The target is NADPH oxidoreductase from Hexamita inflata.

Target sequence: MKTIVVVFHPNPEQSVRNKILLDEIKKNKNVTIHMVSGPVQDVEAEKKLLNSFDRIVFQHPVYWYNVPAVGKAYMDTMLAKDGFAGKHFKVVNTTGGPKAAYGDASLLKNIWHAIGPYCGAKLEEQFIFFADDAPAAAAQLAAQLAK

Starting nanobody: QVQLVETGGGLVQPGGSLRLSCTASGFTFSDHSMNWVRQAPGKGLEWLSGIYWDGDITYYADSVKGRFTISRDNAKNTLYLQMNSLQPDDTAVYFCAKLPPGIISSGGYLELLDYWGQGTQVTVSS

Computed backbone of the complex, before any changes:
Amino acid sequence: MKTIVVVFHPNPEQSVRNKILLDEIKKNKNVTIHMVSGPVQDVEAEKKLLNSFDRIVFQHPVYWYNVPAVGKAYMDTMLAKDGFAGKHFKVVNTTGGPKAAYGDASLLKNIWHAIGPYCGAKLEEQFIFFADDAPAAAAQLAAQLAK
Amino acid sequence: QVQLVETGGGLVQPGGSLRLSCTASGFTFSDHSMNWVRQAPGKGLEWLSGIYWDGDITYYADSVKGRFTISRDNAKNTLYLQMNSLQPDDTAVYFCAKLPPGIISSGGYLELLDYWGQGTQVTVSS
Repeated sequence: MKTIVVVFHPNPEQSVRNKILLDEIKKNKNVTIHMVSGPVQDVEAEKKLLNSFDRIVFQHPVYWYNVPAVGKAYMDTMLAKDGFAGKHFKVVNTTGGPKAAYGDASLLKNIWHAIGPYCGAKLEEQFIFFADDAPAAAAQLAAQLAK
Repeated sequence: QVQLVETGGGLVQPGGSLRLSCTASGFTFSDHSMNWVRQAPGKGLEWLSGIYWDGDITYYADSVKGRFTISRDNAKNTLYLQMNSLQPDDTAVYFCAKLPPGIISSGGYLELLDYWGQGTQVTVSS
């Protein structure tokens, strides 16, 4: 499945856990990495880019149980009701806290359970890379994106 | 073997224009997104602009948006930077740099750029 990973991080070079994920998934030839650190400068070109992929992965750190500001701005600009029919959405998170701090992680997942279907997309299982997960756990994400 | 060679630098008066070129060899140029970066005297590296491997999408740092235009000619393996309305604080060494395959955009993050040219000096002075 042709996959674009849209990375929402204001300072991705300063995130060890984000780098671990990127280093692992960039080995997949079906994966294109797209770093987003500011507002979309050409919306029509961005729409054309996303439309050329089968799976759109939204990868971001968890800030206040949610996306960073740059991620919210991207979503406000790019997401639309029924705008992603036939596409797959997948969400990939890094956290600052251990798994135990998030319970069953429903606070991190619930908004996407609404967003995915509203956009007409098939929502894949969310991948959460907790602060206390072993680095080797990143291989699970790479395996999921290889499909 | 990968080589990026910048040309077109020089001395220009404030308000003037320059066009930089970067000739690429040793890799399939059309498979790689390209970027311009500069280093002013005594300053760190500043990312300026990027262009996707097919040329369809360009993006700019706020400091140069509206004044600089990135473009590419994949048939000539050449990247360009048209610089207009130059001011003294645009004085810097200008580098072209490439992204590895599989990364379509850098988001302005320099550590993703795997090969760099030697740089060309631009001096804006009256």

Every structure and binding outcome here is a computed prediction, and none has been measured.

## Trial 1: I103Y

Binder residue I103 (numbered sequentially along the chain) sits in CDR3, against I33 on a target strand. The I103Y variant is predicted to bind more strongly than the start and becomes the incumbent. Tyrosine keeps the I33 contact and also reaches target M35, so its ring probably covers more of this hydrophobic patch.

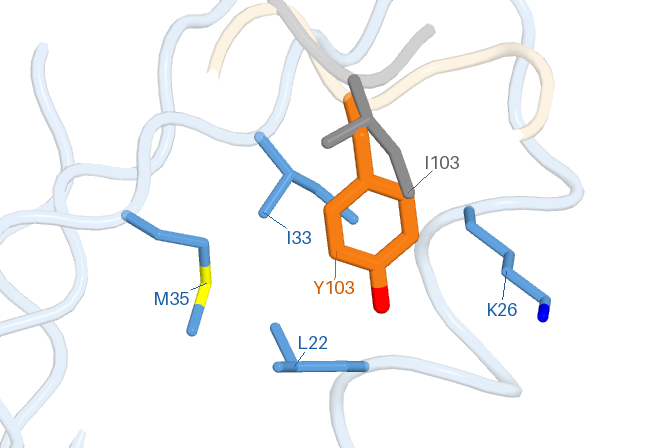
I103Y, with the old side chain in gray, the new one in orange, and target L22, K26, I33 and M35 in blue. Only one of the repeated predictions is pictured each time, with dashes for its possible hydrogen bonds; the text goes by what most predictions agree on, which may be fewer bonds.

## Trial 2: Y103F

Y103F removes the hydroxyl from the ring lying on target I33 and M35. On this prediction, binding would be about the same, and tyrosine stays. Phenylalanine touches both residues as well as target K26, suggesting that the ring matters more than the hydroxyl.

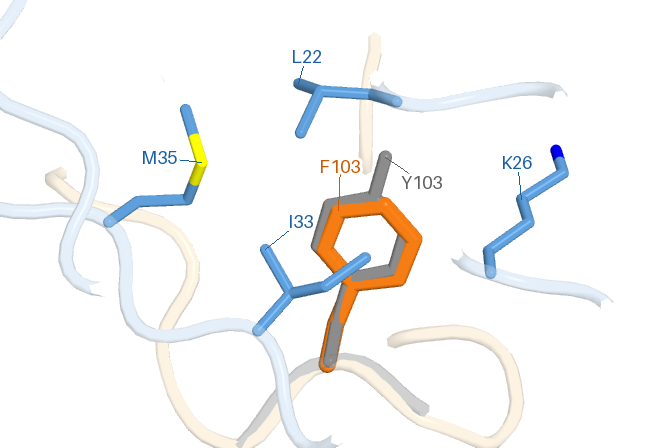
Y103F beside target L22, K26, I33 and M35.

## Trial 3: Y103V

Y103V trades the ring on target I33 and M35 for a small, branched side chain. Carrying it, the binder is severely impaired in predicted binding. No reliable bound arrangement emerges, perhaps because valine is too short to span the patch.

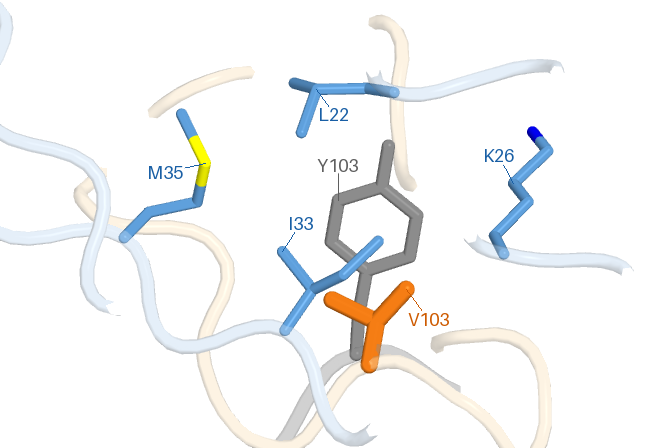
Y103V with target L22, K26, I33 and M35.

## Trial 4: L112V

L112V shortens a CDR3 side chain that rests on target M35. The variant is modelled as the stronger binder and becomes the incumbent, keeping Y103. Valine only grazes M35, and binder I57 loses its contact with target L49, so the contacts do not explain the gain.

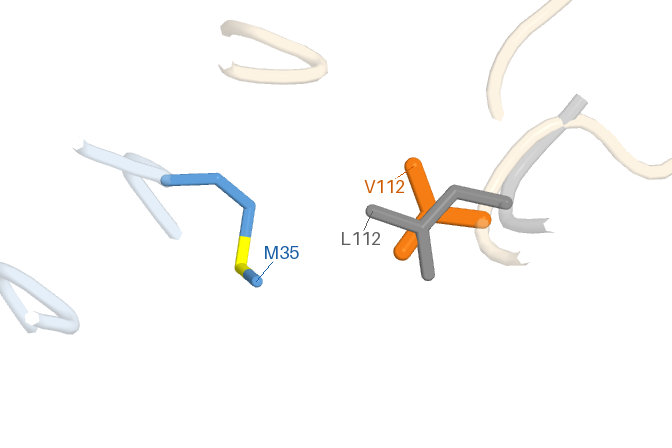
L112V next to target M35.

## Trial 5: G55N

G55N adds a side chain at a CDR2 position with no consistent target contact. The prediction is weaker binding, so glycine stays.

Asparagine finds no steady partner either. Elsewhere, binder Y52 and Y59 gain hydrogen bonds to target H34 and E46, respectively, while binder E111 comes close to the like charge of target E13. That repulsion, or the loss of glycine's backbone freedom, may outweigh the new bonds.

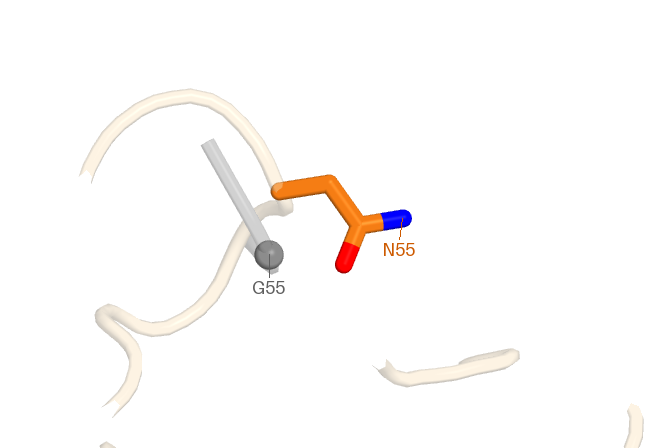
G55N, with no target residue near enough to draw.

## Trial 6: S105I

S105 in CDR3 hydrogen-bonds to target H34 and the backbone of M35. With S105I, the binder is expected to bind far more weakly than the incumbent.

Isoleucine makes neither bond, and the binder shifts. CDR2 gains contacts with target K48 and L49, but binder Y60, G107 and Y109 lose their hydrogen bonds to target Q41, S37 and H9, respectively. Serine seems to help position the wider interface.

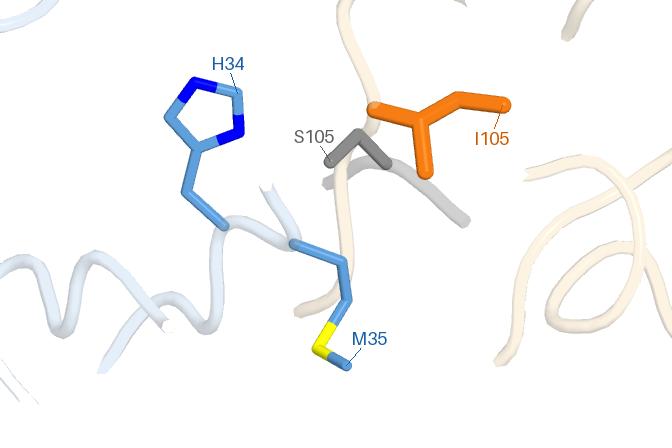
S105I beside target H34 and M35.

## Trial 7: Y103I

Y103I restores the starting residue where the incumbent's tyrosine touches target K26, I33 and M35. This variant is computed to be much the weaker binder, and it cannot be placed on the target with confidence. The starting design does dock with I103, so the ring may matter more now that V112 offers M35 so little contact.

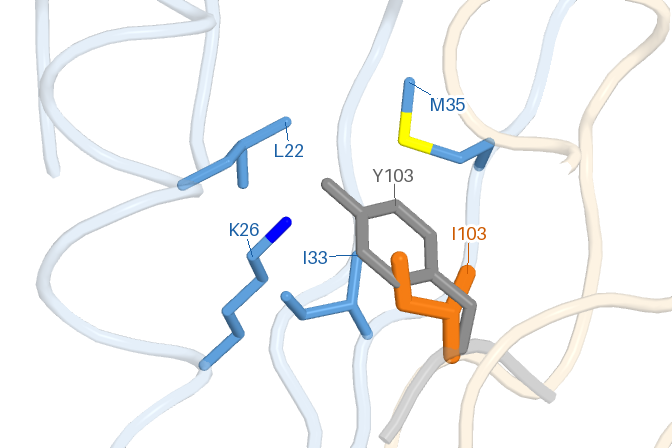
Y103I with target L22, K26, I33 and M35.

## Trial 8: S105M

S105M puts a long, flexible side chain in place of the serine bonded to target H34 and M35. On this prediction, binding would be far weaker. There is no dependable structure to inspect, but methionine lacks the hydroxyl and probably crowds the site.

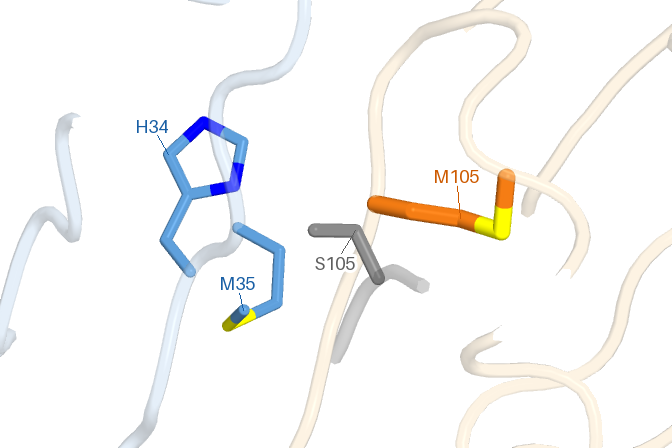
S105M next to target H34 and M35.

## Trial 9: Y52M

Y52M replaces a CDR2 ring that leans on L49 in a target helix. Predicted binding is essentially unchanged, and the incumbent stays. Methionine only brushes L49, but binder I57 and I104 now meet that residue, and binder Y59 meets target H34. These contacts may make up for the missing ring.

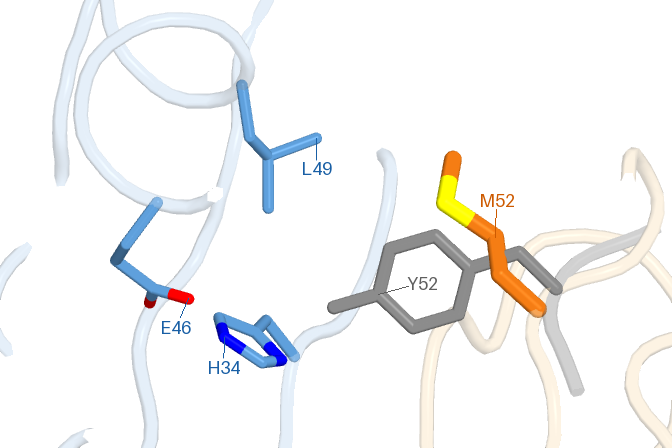
Y52M with target H34, E46 and L49.

## Trial 10: Y109F + E111N

Both replacements fall in CDR3. Y109 hydrogen-bonds to the backbone of target H9 and lies against P12, M35 and S37, while E111 touches target E13. The double variant is predicted to be the weaker binder and is dropped.

F109 keeps the packing and adds target P10 but loses the hydrogen bond, and N111 still touches E13. The missing hydroxyl is a plausible cause, though the two replacements are not tested separately.

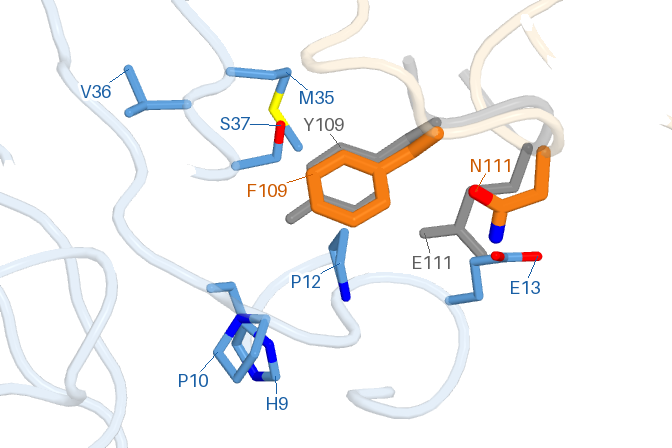
Y109F + E111N among target H9, P10, P12, E13, M35, V36 and S37.

## Trial 11: E111R

E111R reverses the charge of the binder residue resting on target E13. The replacement is expected to weaken binding, so glutamate stays. Arginine touches E13 without forming a salt bridge, and binder Y109 loses contact with target M35. The longer side chain may disturb nearby packing while gaining little from its charge.

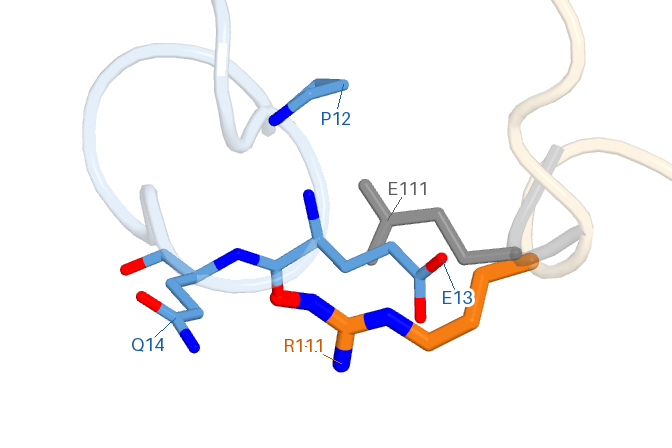
E111R beside target P12, E13 and Q14.

## Trial 12: S105G

S105G removes the side chain that hydrogen-bonds to target H34 and M35. Carrying it, the binder is greatly impaired in modelled binding and has no trustworthy placement. Glycine cannot crowd the site, so the lost hydroxyl is the simplest explanation that also covers isoleucine and methionine.

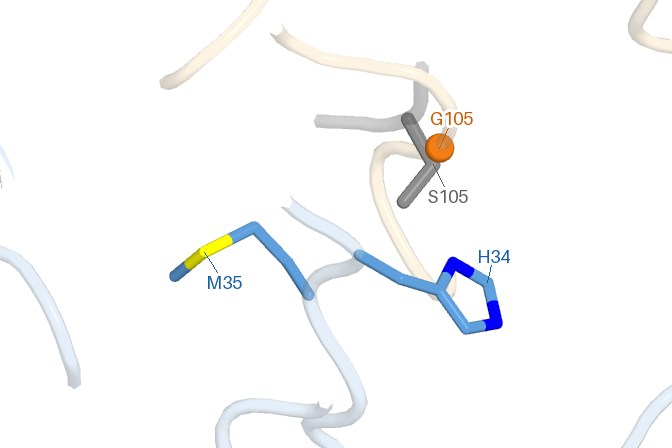
S105G with target H34 and M35.

## Trial 13: Y103W

Y103W enlarges the ring that contacts target K26, I33 and M35. The variant is predicted to bind far more weakly than the incumbent, with no convincing complex. Being aromatic is apparently not enough, and tryptophan's fused rings may be too bulky here.

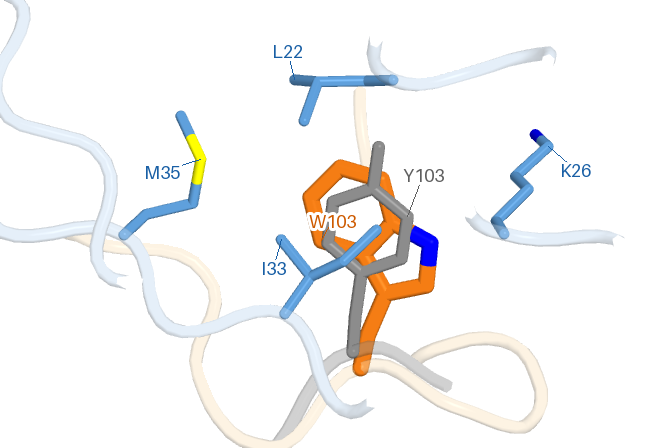
Y103W beside target L22, K26, I33 and M35.

## Trial 14: S106I + Y109N

In CDR3, S106 skims target M35, while Y109 bonds to the target's H9 backbone and contacts P12, M35 and S37. On this prediction, S106I + Y109N would make binding far weaker, and the binder's position becomes uncertain. Losing the tyrosine could be responsible, as could the added bulk at 106.

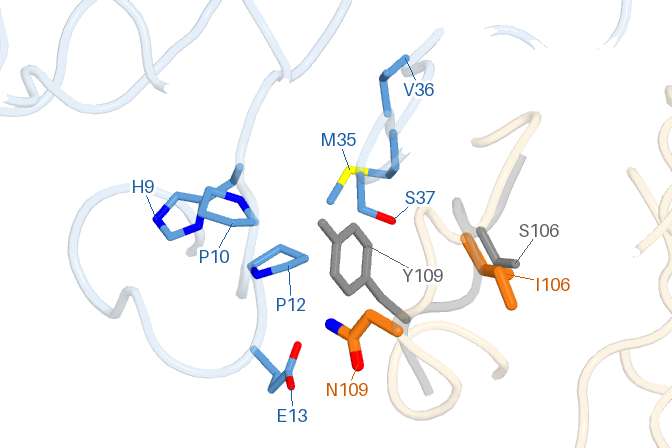
S106I + Y109N among target H9, P10, P12, E13, M35, V36 and S37.

## Trial 15: Y52F + G102N

Y52 in CDR2 rests on target L49, and G102 in CDR3 shares a backbone hydrogen bond with target I33. Carrying Y52F + G102N, the binder is greatly improved in predicted binding and becomes the incumbent.

N102 keeps the I33 bond, lies against target K26, and hydrogen-bonds to the backbones of K26, N28 and V31. F52 touches target H34 as well as L49, and binder I57 regains L49. The asparagine's bonds are an appealing explanation, but neither replacement is tested alone, so the credit belongs to the pair.

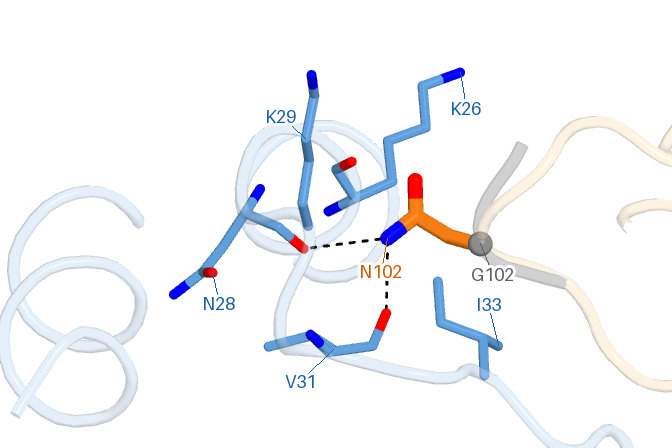
G102N with target K26, N28, K29, V31 and I33.

## What this target wants

The best design overall carries Y52F + G102N + I103Y + L112V. It has a confidently modelled interface and is predicted to bind far more strongly than the start.

Final sequence: QVQLVETGGGLVQPGGSLRLSCTASGFTFSDHSMNWVRQAPGKGLEWLSGIFWDGDITYYADSVKGRFTISRDNAKNTLYLQMNSLQPDDTAVYFCAKLPPNYISSGGYLEVLDYWGQGTQVTVSS

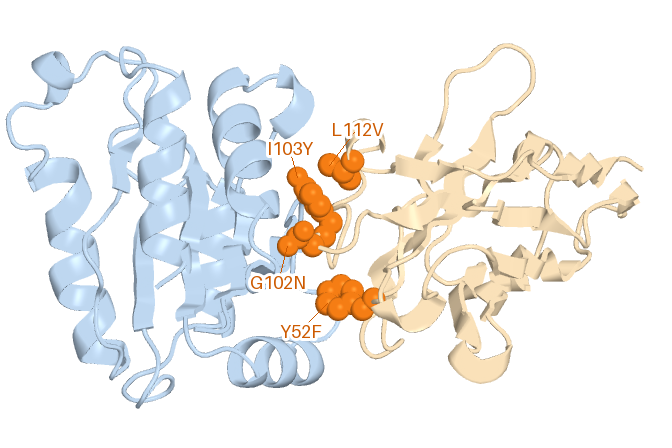
The final complex, with the target in pale blue, the binder in pale orange, and side chains that differ from the start as orange spheres.

The predictions favor a CDR3 that follows the target strand from V31 to M35, with the backbones of binder residues 102 and 104 bonded to I33. Position 103 needs a single aromatic ring, tyrosine or phenylalanine, over target I33 and M35. Position 105 needs serine's small hydroxyl-bearing side chain for target H34 and the M35 backbone. Asparagine at 102, which reaches more target backbone, is favored together with phenylalanine at 52.

Around that core, the best model sets hydrophobic F52 and I57 against target L49, and Y109 against the target's H9 to E13 stretch. Valine is preferred to leucine at 112 for reasons that remain unclear, and position 52 tolerates methionine.

The predictions argue most strongly against valine, isoleucine or tryptophan at 103, against giving up S105, and against S106I + Y109N. They also disfavor G55N, E111R and Y109F + E111N, so G55, Y109 and E111 are best kept.